Client: My target is tRNA-dihydrouridine synthase from Bacillota, possibly just one domain of it. The site is a mostly helical surface bordered by loops.

Target sequence: MKTYFEKGYIPERPTLQDMVEVMLRHARMMVQYKGEFTGIHEMRKHVAWYTGGYPNSSKLRDEVNHVESMEELEQLLRSWQRHQ

Starting minibinder: MSVEEKIAEIRELKTEFMEEVEKNPNYPPGVKRAMANGAFMLAVDILLDGLKKGKDPATLLSGLREIMSSFPVPDRELDERYLSRVEEILSAS

The two are predicted to dock like this:
């Protein structure tokens, strides 16, 4: 587990990977609390929120609207991370 | 204060929190700003869902604190101010 999940602070120079891990944890908690369908559908707008300041994120925002499961979301975000 | 009014006020706190992070020079646009907002956004969404379902306010506040302790948060002063405001709203008669 990343240190910032244990210590509750933001690293001085967080990486794109750090943001993806936070998004994935956010999604998993949404799924836990609201179920996979509702959690994943609501997570679509949160992904847009997290990535709004990044170049080449409009395609990600379009693709996330077709994601239906936690597994699909993780695959999409990790692919996006690799191509940055 | 009705449950509906509490929900509306807590939603306004979410907007205010994000505006404060946006103005804070420690959280410039990009990854750091996104991370600064994540914990409160998640915690409030879960708390509001529980309020709508009639869950006990003390349980909801405990859940909010647990989420914020398990996620990166901005600075402690900002964190404490907004937690106190949520607690005040939940406690209102």

Consultant: Every structure and outcome here is computed, not measured. The binder's second helix lies across the site, and a loop after its third helix adds further contacts. Each step edits the template, meaning the best design so far. Residues are the binder's unless marked as the target's.

Client: What happens with M18→E, V31→I, M41→E and P72→M?

Consultant: They are predicted to destabilize the complex. Both methionines lie against target W49, and P72 meets target Y4, F5, I10 and V22. Nonpolar packing may suffer, but the variant has no reliable placement to confirm that.

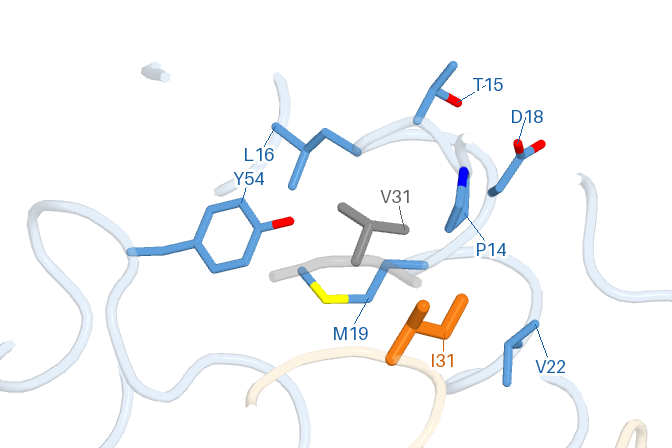
V31→I near target P14, M19 and Y54, with the old side chain gray, the new one orange and target residues blue. Dashes in these pictures mark polar contacts in a single prediction; the text counts only contacts that most of the models share.

Client: And G30→A, G38→N, I46→F and V73→Y?

Consultant: Strong destabilization is predicted. In helix 2, G38 grazes target H26 and Y50, while I46 rests on target Y33. Every edit adds bulk, so crowding is plausible, though the new contacts are uncertain.

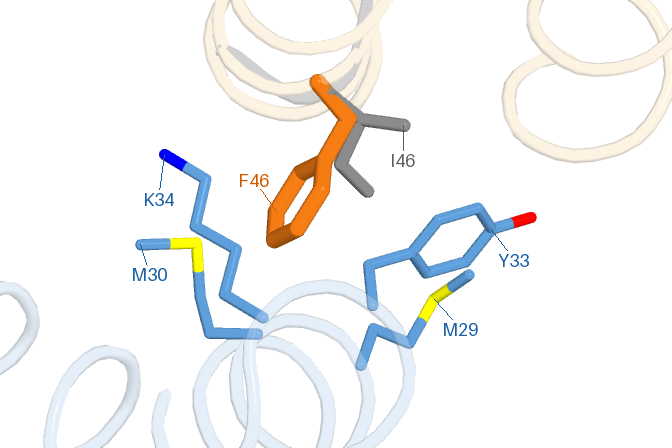
I46→F, overlaid on the template's pose, near target Y33 and K34.

Client: What about N37→I, L42→K, D45→N and K53→Q?

Consultant: These are predicted to destabilize it greatly. L42 sits against target H26, M29 and M30, and D45 hydrogen-bonds to target H46. No dependable pose emerges, but lysine's charge probably suits that methionine patch poorly.

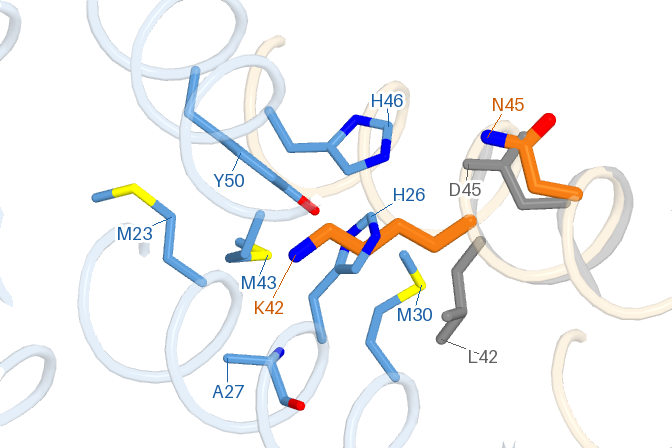
L42→K and D45→N, overlaid on the template's pose, near target H26, M30 and H46.

Client: How do K55→E, F71→L and V73→Q fare?

Consultant: The prediction is a much less stable complex. The loop's F71 covers target V22, R25 and M29, and the smaller leucine may fill that space less well. Where it settles is unclear.

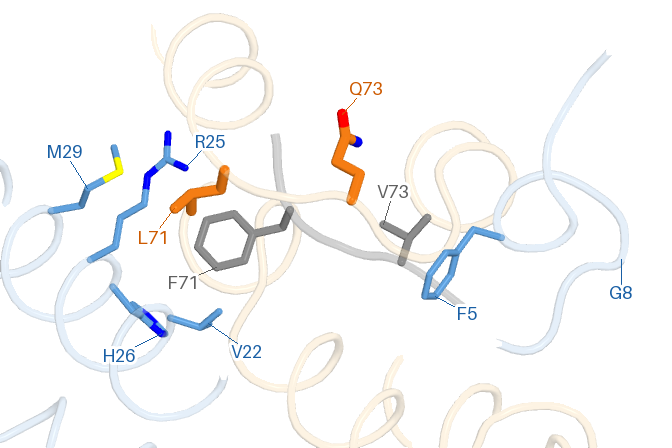
F71→L and V73→Q near target G8, V22, R25 and M29.

Client: Suppose we take A34→L, M41→F, L42→N and V73→I?

Consultant: That is predicted to destabilize the complex sharply. Small A34 fits against target M19 and Y50, where leucine could crowd, and asparagine would make position 42 polar. Both explanations are guesses from the template.

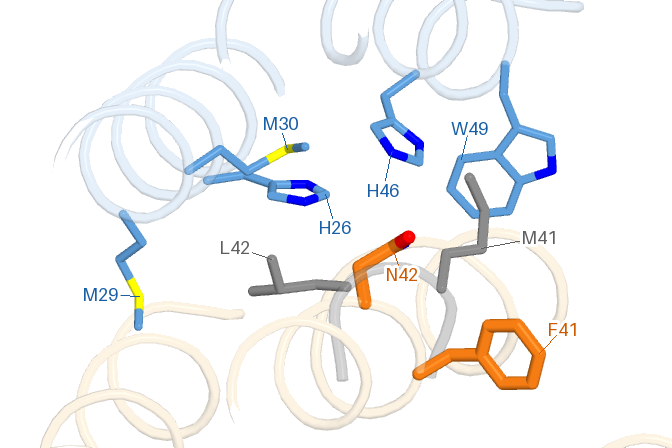
L42→N and M41→F near target M29, M30, H46 and W49.

Client: What of V31→L, M35→A and S70→E?

Consultant: They are predicted to destabilize it. V31 and M35 share target P14 and M19, while S70 only brushes target F5 and R25. Without a trustworthy new pose, the contacts don't single out a cause.

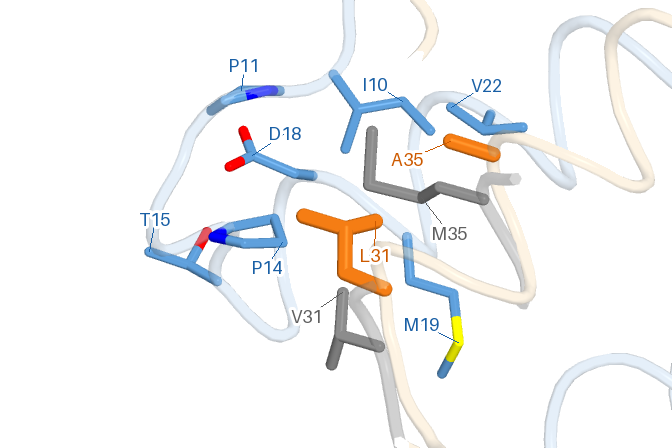
V31→L and M35→A, overlaid on the template's pose, near target P14, M19 and V22.

Client: And N37→Y, F71→L and P72→S?

Consultant: Predicted stability falls. N37 leans on target W49, and F71 and P72 both meet target V22. Replacing those two rings may loosen the loop, although its new position is unresolved.

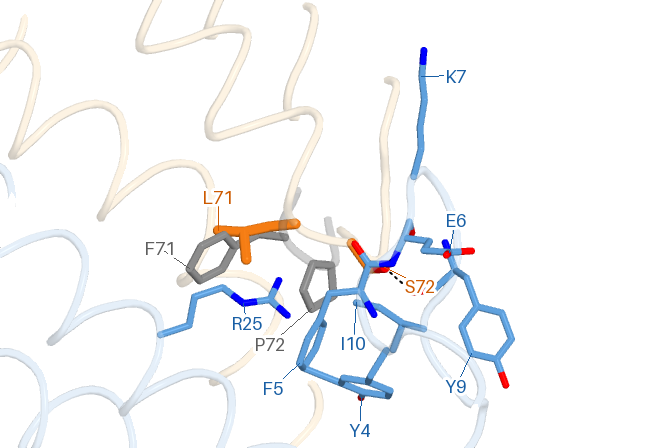
P72→S and F71→L near target Y4, F5, I10 and R25.

Client: What comes of M18→Y, K32→Y, N37→V and P72→L?

Consultant: This step is predicted to destabilize the complex. It gives up K32's salt bridge to target E12 and the loop's rigid proline, and changes two neighbours of target W49. I can't separate those effects.

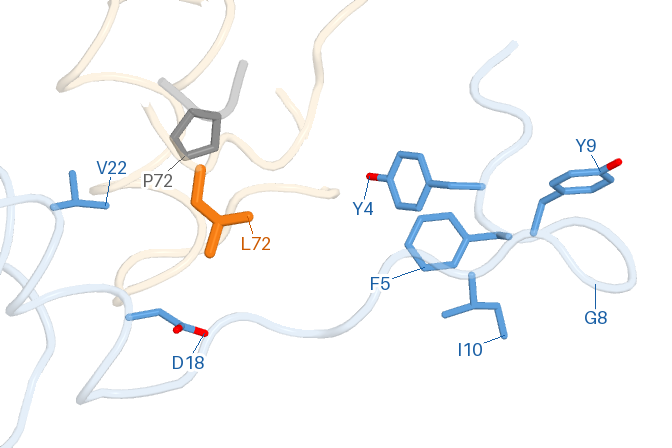
P72→L near target Y4, F5, I10 and V22.

Client: How about V31→F, K32→N, M35→A and P72→Y?

Consultant: Destabilization is predicted here. All four original residues touch the target loop at I10 or P14. Reshaping them together may spoil that fit, but the variant can't be placed with confidence.

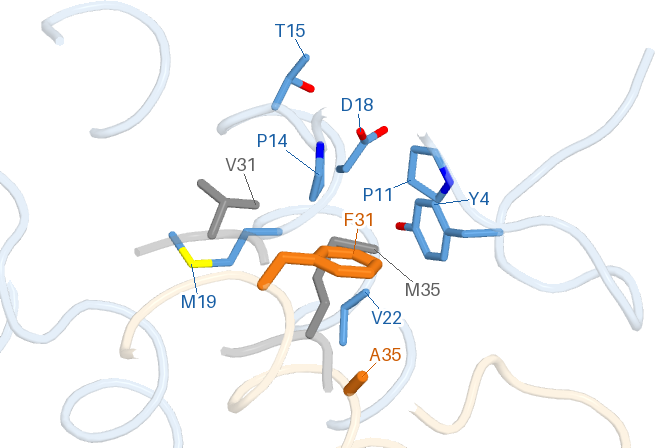
V31→F and M35→A near target P14, D18, M19 and V22.

Client: What do A34→L, D49→W and P72→S do?

Consultant: They are predicted to destabilize it severely. D49 lies against target K34, and tryptophan removes the negative charge there. A34→L and P72→S could again bring crowding and looseness, though neither is tested alone.

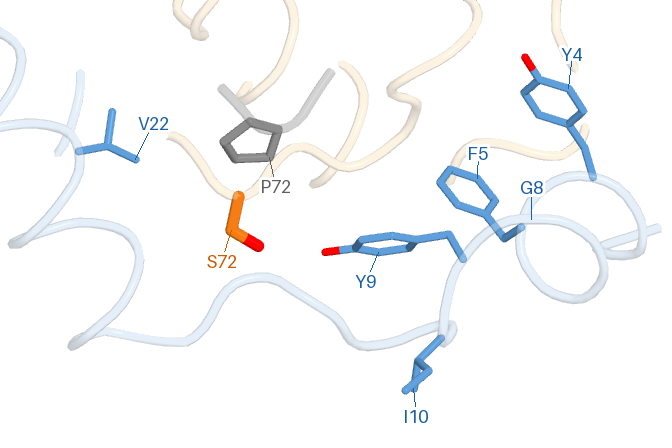
P72→S near target Y4, F5 and I10.

Client: And I7→K, A39→E, M41→S and V73→S?

Consultant: A large loss of stability is predicted. Serine is probably too short to replace M41 against target H46 and W49. I7 and A39 make no consistent target contact, so charges there might disturb the binder's own fold.

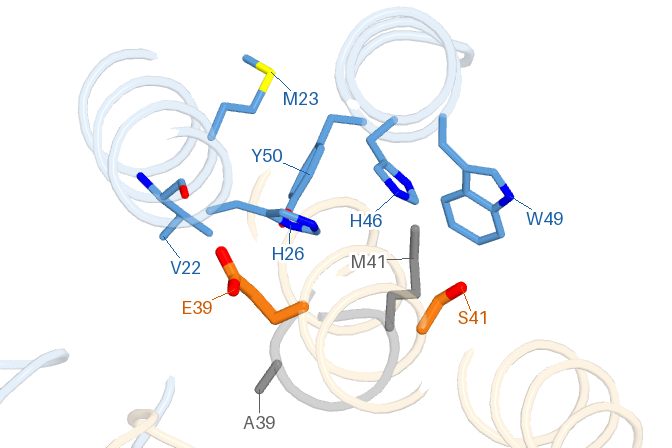
M41→S and A39→E, overlaid on the template's pose, near target H26, H46 and W49.

Client: What follows from V31→L, D45→N and P74→K?

Consultant: They are predicted to destabilize the complex heavily. D45 loses its charge beside target H46, and P74, which just skims target I10, may have been stiffening the loop. No reliable pose settles the cause.

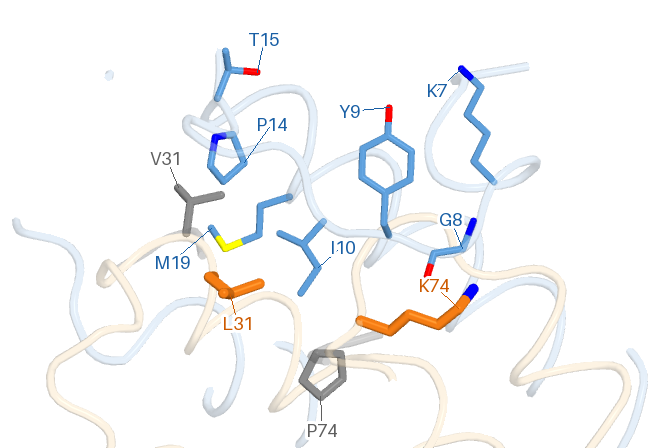
V31→L and P74→K, overlaid on the template's pose, near target I10, P14 and M19.

Client: What about V31→S, M35→I, D45→L and F71→E?

Consultant: The complex is predicted to be far less stable. Positions 31 and 71 turn polar against largely nonpolar surfaces, and leucine can't keep D45's hydrogen bond. That suggests mismatched chemistry. The starting design remains the template.

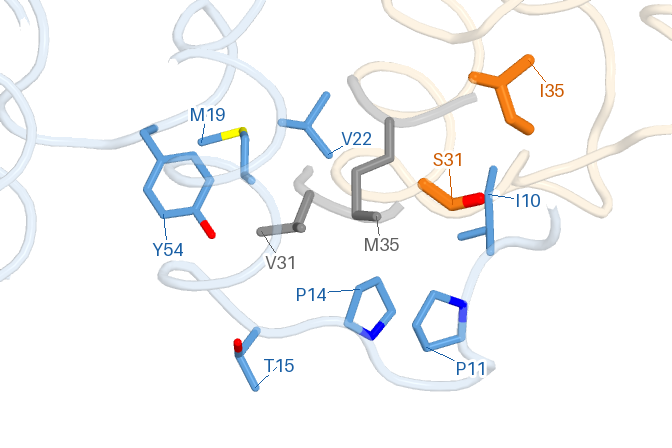
M35→I and V31→S, overlaid on the template's pose, near target P14, M19 and V22.

Client: And V31→L, K32→Y, I46→V and S69→E?

Consultant: These are predicted to stabilize the complex greatly, and they form the new template. Near the start of helix 2, L31 keeps target P14 and M19 but trades target T15, L16 and Y54 for V22 and Y50. Y32 replaces the salt bridge with packing against target I10 and hydrogen bonds to the backbone of target P11 and E12. Tyrosine seems suited to that loop, offering both a ring and a hydroxyl.

V46 still meets target Y33, and E69 has no lasting contact. Elsewhere, A34 shifts from target M19 to W49, L42 gains target Y33 and K34, and M35 leaves target P14 and D18. V31→L and K32→Y each also appear in losing steps, so the combination may matter.

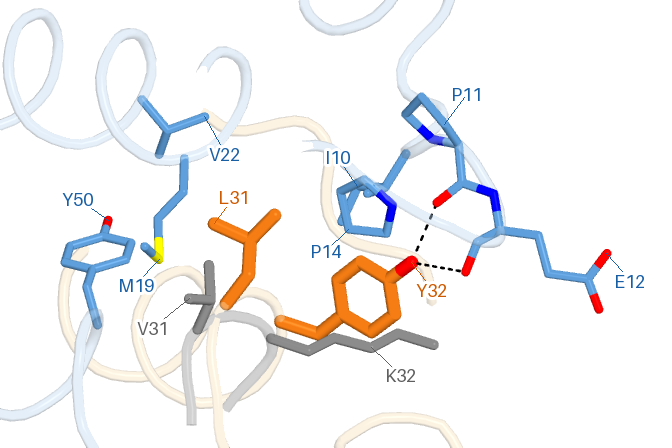
V31→L and K32→Y near target I10, P11, E12 and M19, with the old binder overlaid on the new pose.

Client: How do A34→G, G38→I, M41→R and P74→S fare?

Consultant: Relative to the new template, they are predicted to destabilize the complex strongly, so they are dropped. Glycine removes A34's methyl group from target W49 and Y50, isoleucine may crowd target H26 and H46, and arginine could repel target K45. These are inferences, since no firm pose emerges.

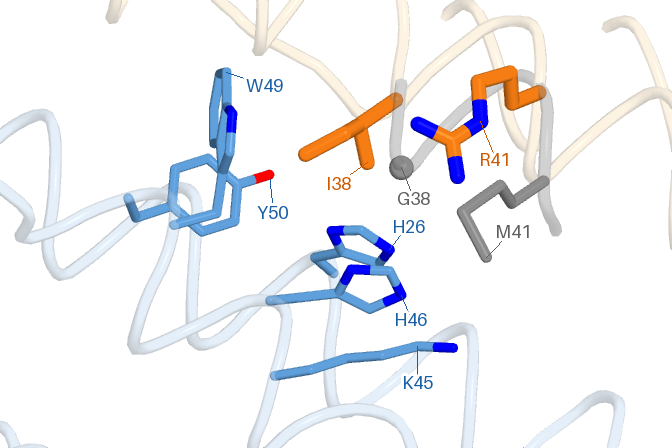
G38→I and M41→R near target H26, K45, H46 and W49.

Client: What about G30→R, M35→A and M41→E?

Consultant: They are predicted to stabilize the complex, and all are kept. G30 hardly reaches the target, whereas R30 lies along target Y50 and G52 and hydrogen-bonds to the latter's backbone. E41 exchanges packing on target W49 for a salt bridge with target K45 and a hydrogen bond to target H46, natural partners for a carboxylate.

A35 gives up most of methionine's contact with target I10, V22 and Y50. Meanwhile P29 gains target P14, P72 gains target V22, and L31 moves from target Y50 to D18. The new polar contacts may drive the gain, but no edit is isolated, and M35→A and M41→E both occur in losing combinations too.

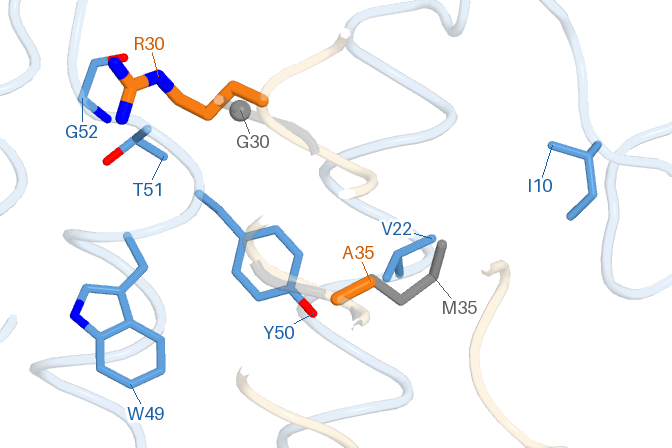
G30→R and M35→A near target V22, Y50 and G52.

Client: Which design is best overall?

Consultant: This template, predicted to form a far more stable complex than the start. It carries G30→R, V31→L, K32→Y, M35→A, M41→E, I46→V and S69→E.

Final sequence: MSVEEKIAEIRELKTEFMEEVEKNPNYPPRLYRAAANGAFELAVDVLLDGLKKGKDPATLLSGLREIMESFPVPDRELDERYLSRVEEILSAS

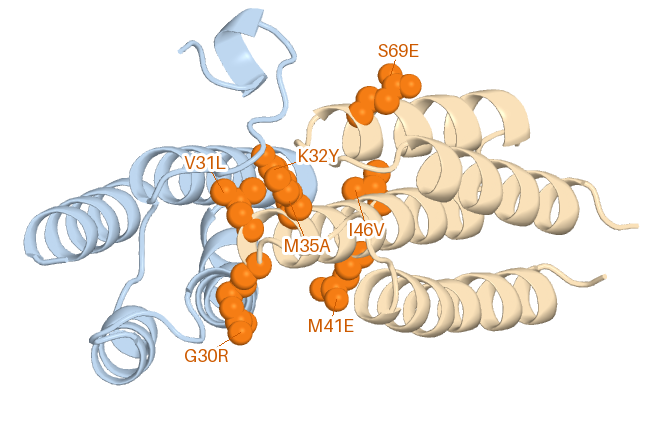
The final complex, with the target pale blue, the binder pale orange and side chains that differ from the start as orange spheres.

Client: So what does this target want from a binder?

Consultant: The predictions favor a helix with nonpolar anchors: L31 on target P14, M19 and V22, a small A34 on target W49 and Y50, and L42 on target M29, M30 and Y33. In the loop, they favor aromatic F71 against target H26 and M29, and P72 against target F5 and V22.

Around these, they favor matched polar groups: R30 and Y32 bonding to target backbone, E41 paired with target K45, and D45 with target K34, despite the like charge of target E42 nearby. They disfavor combinations that put bulk at 34 or 38, make 42 or 71 polar, neutralize D45 or replace P72. Since the edits always come in groups, each preference is tentative.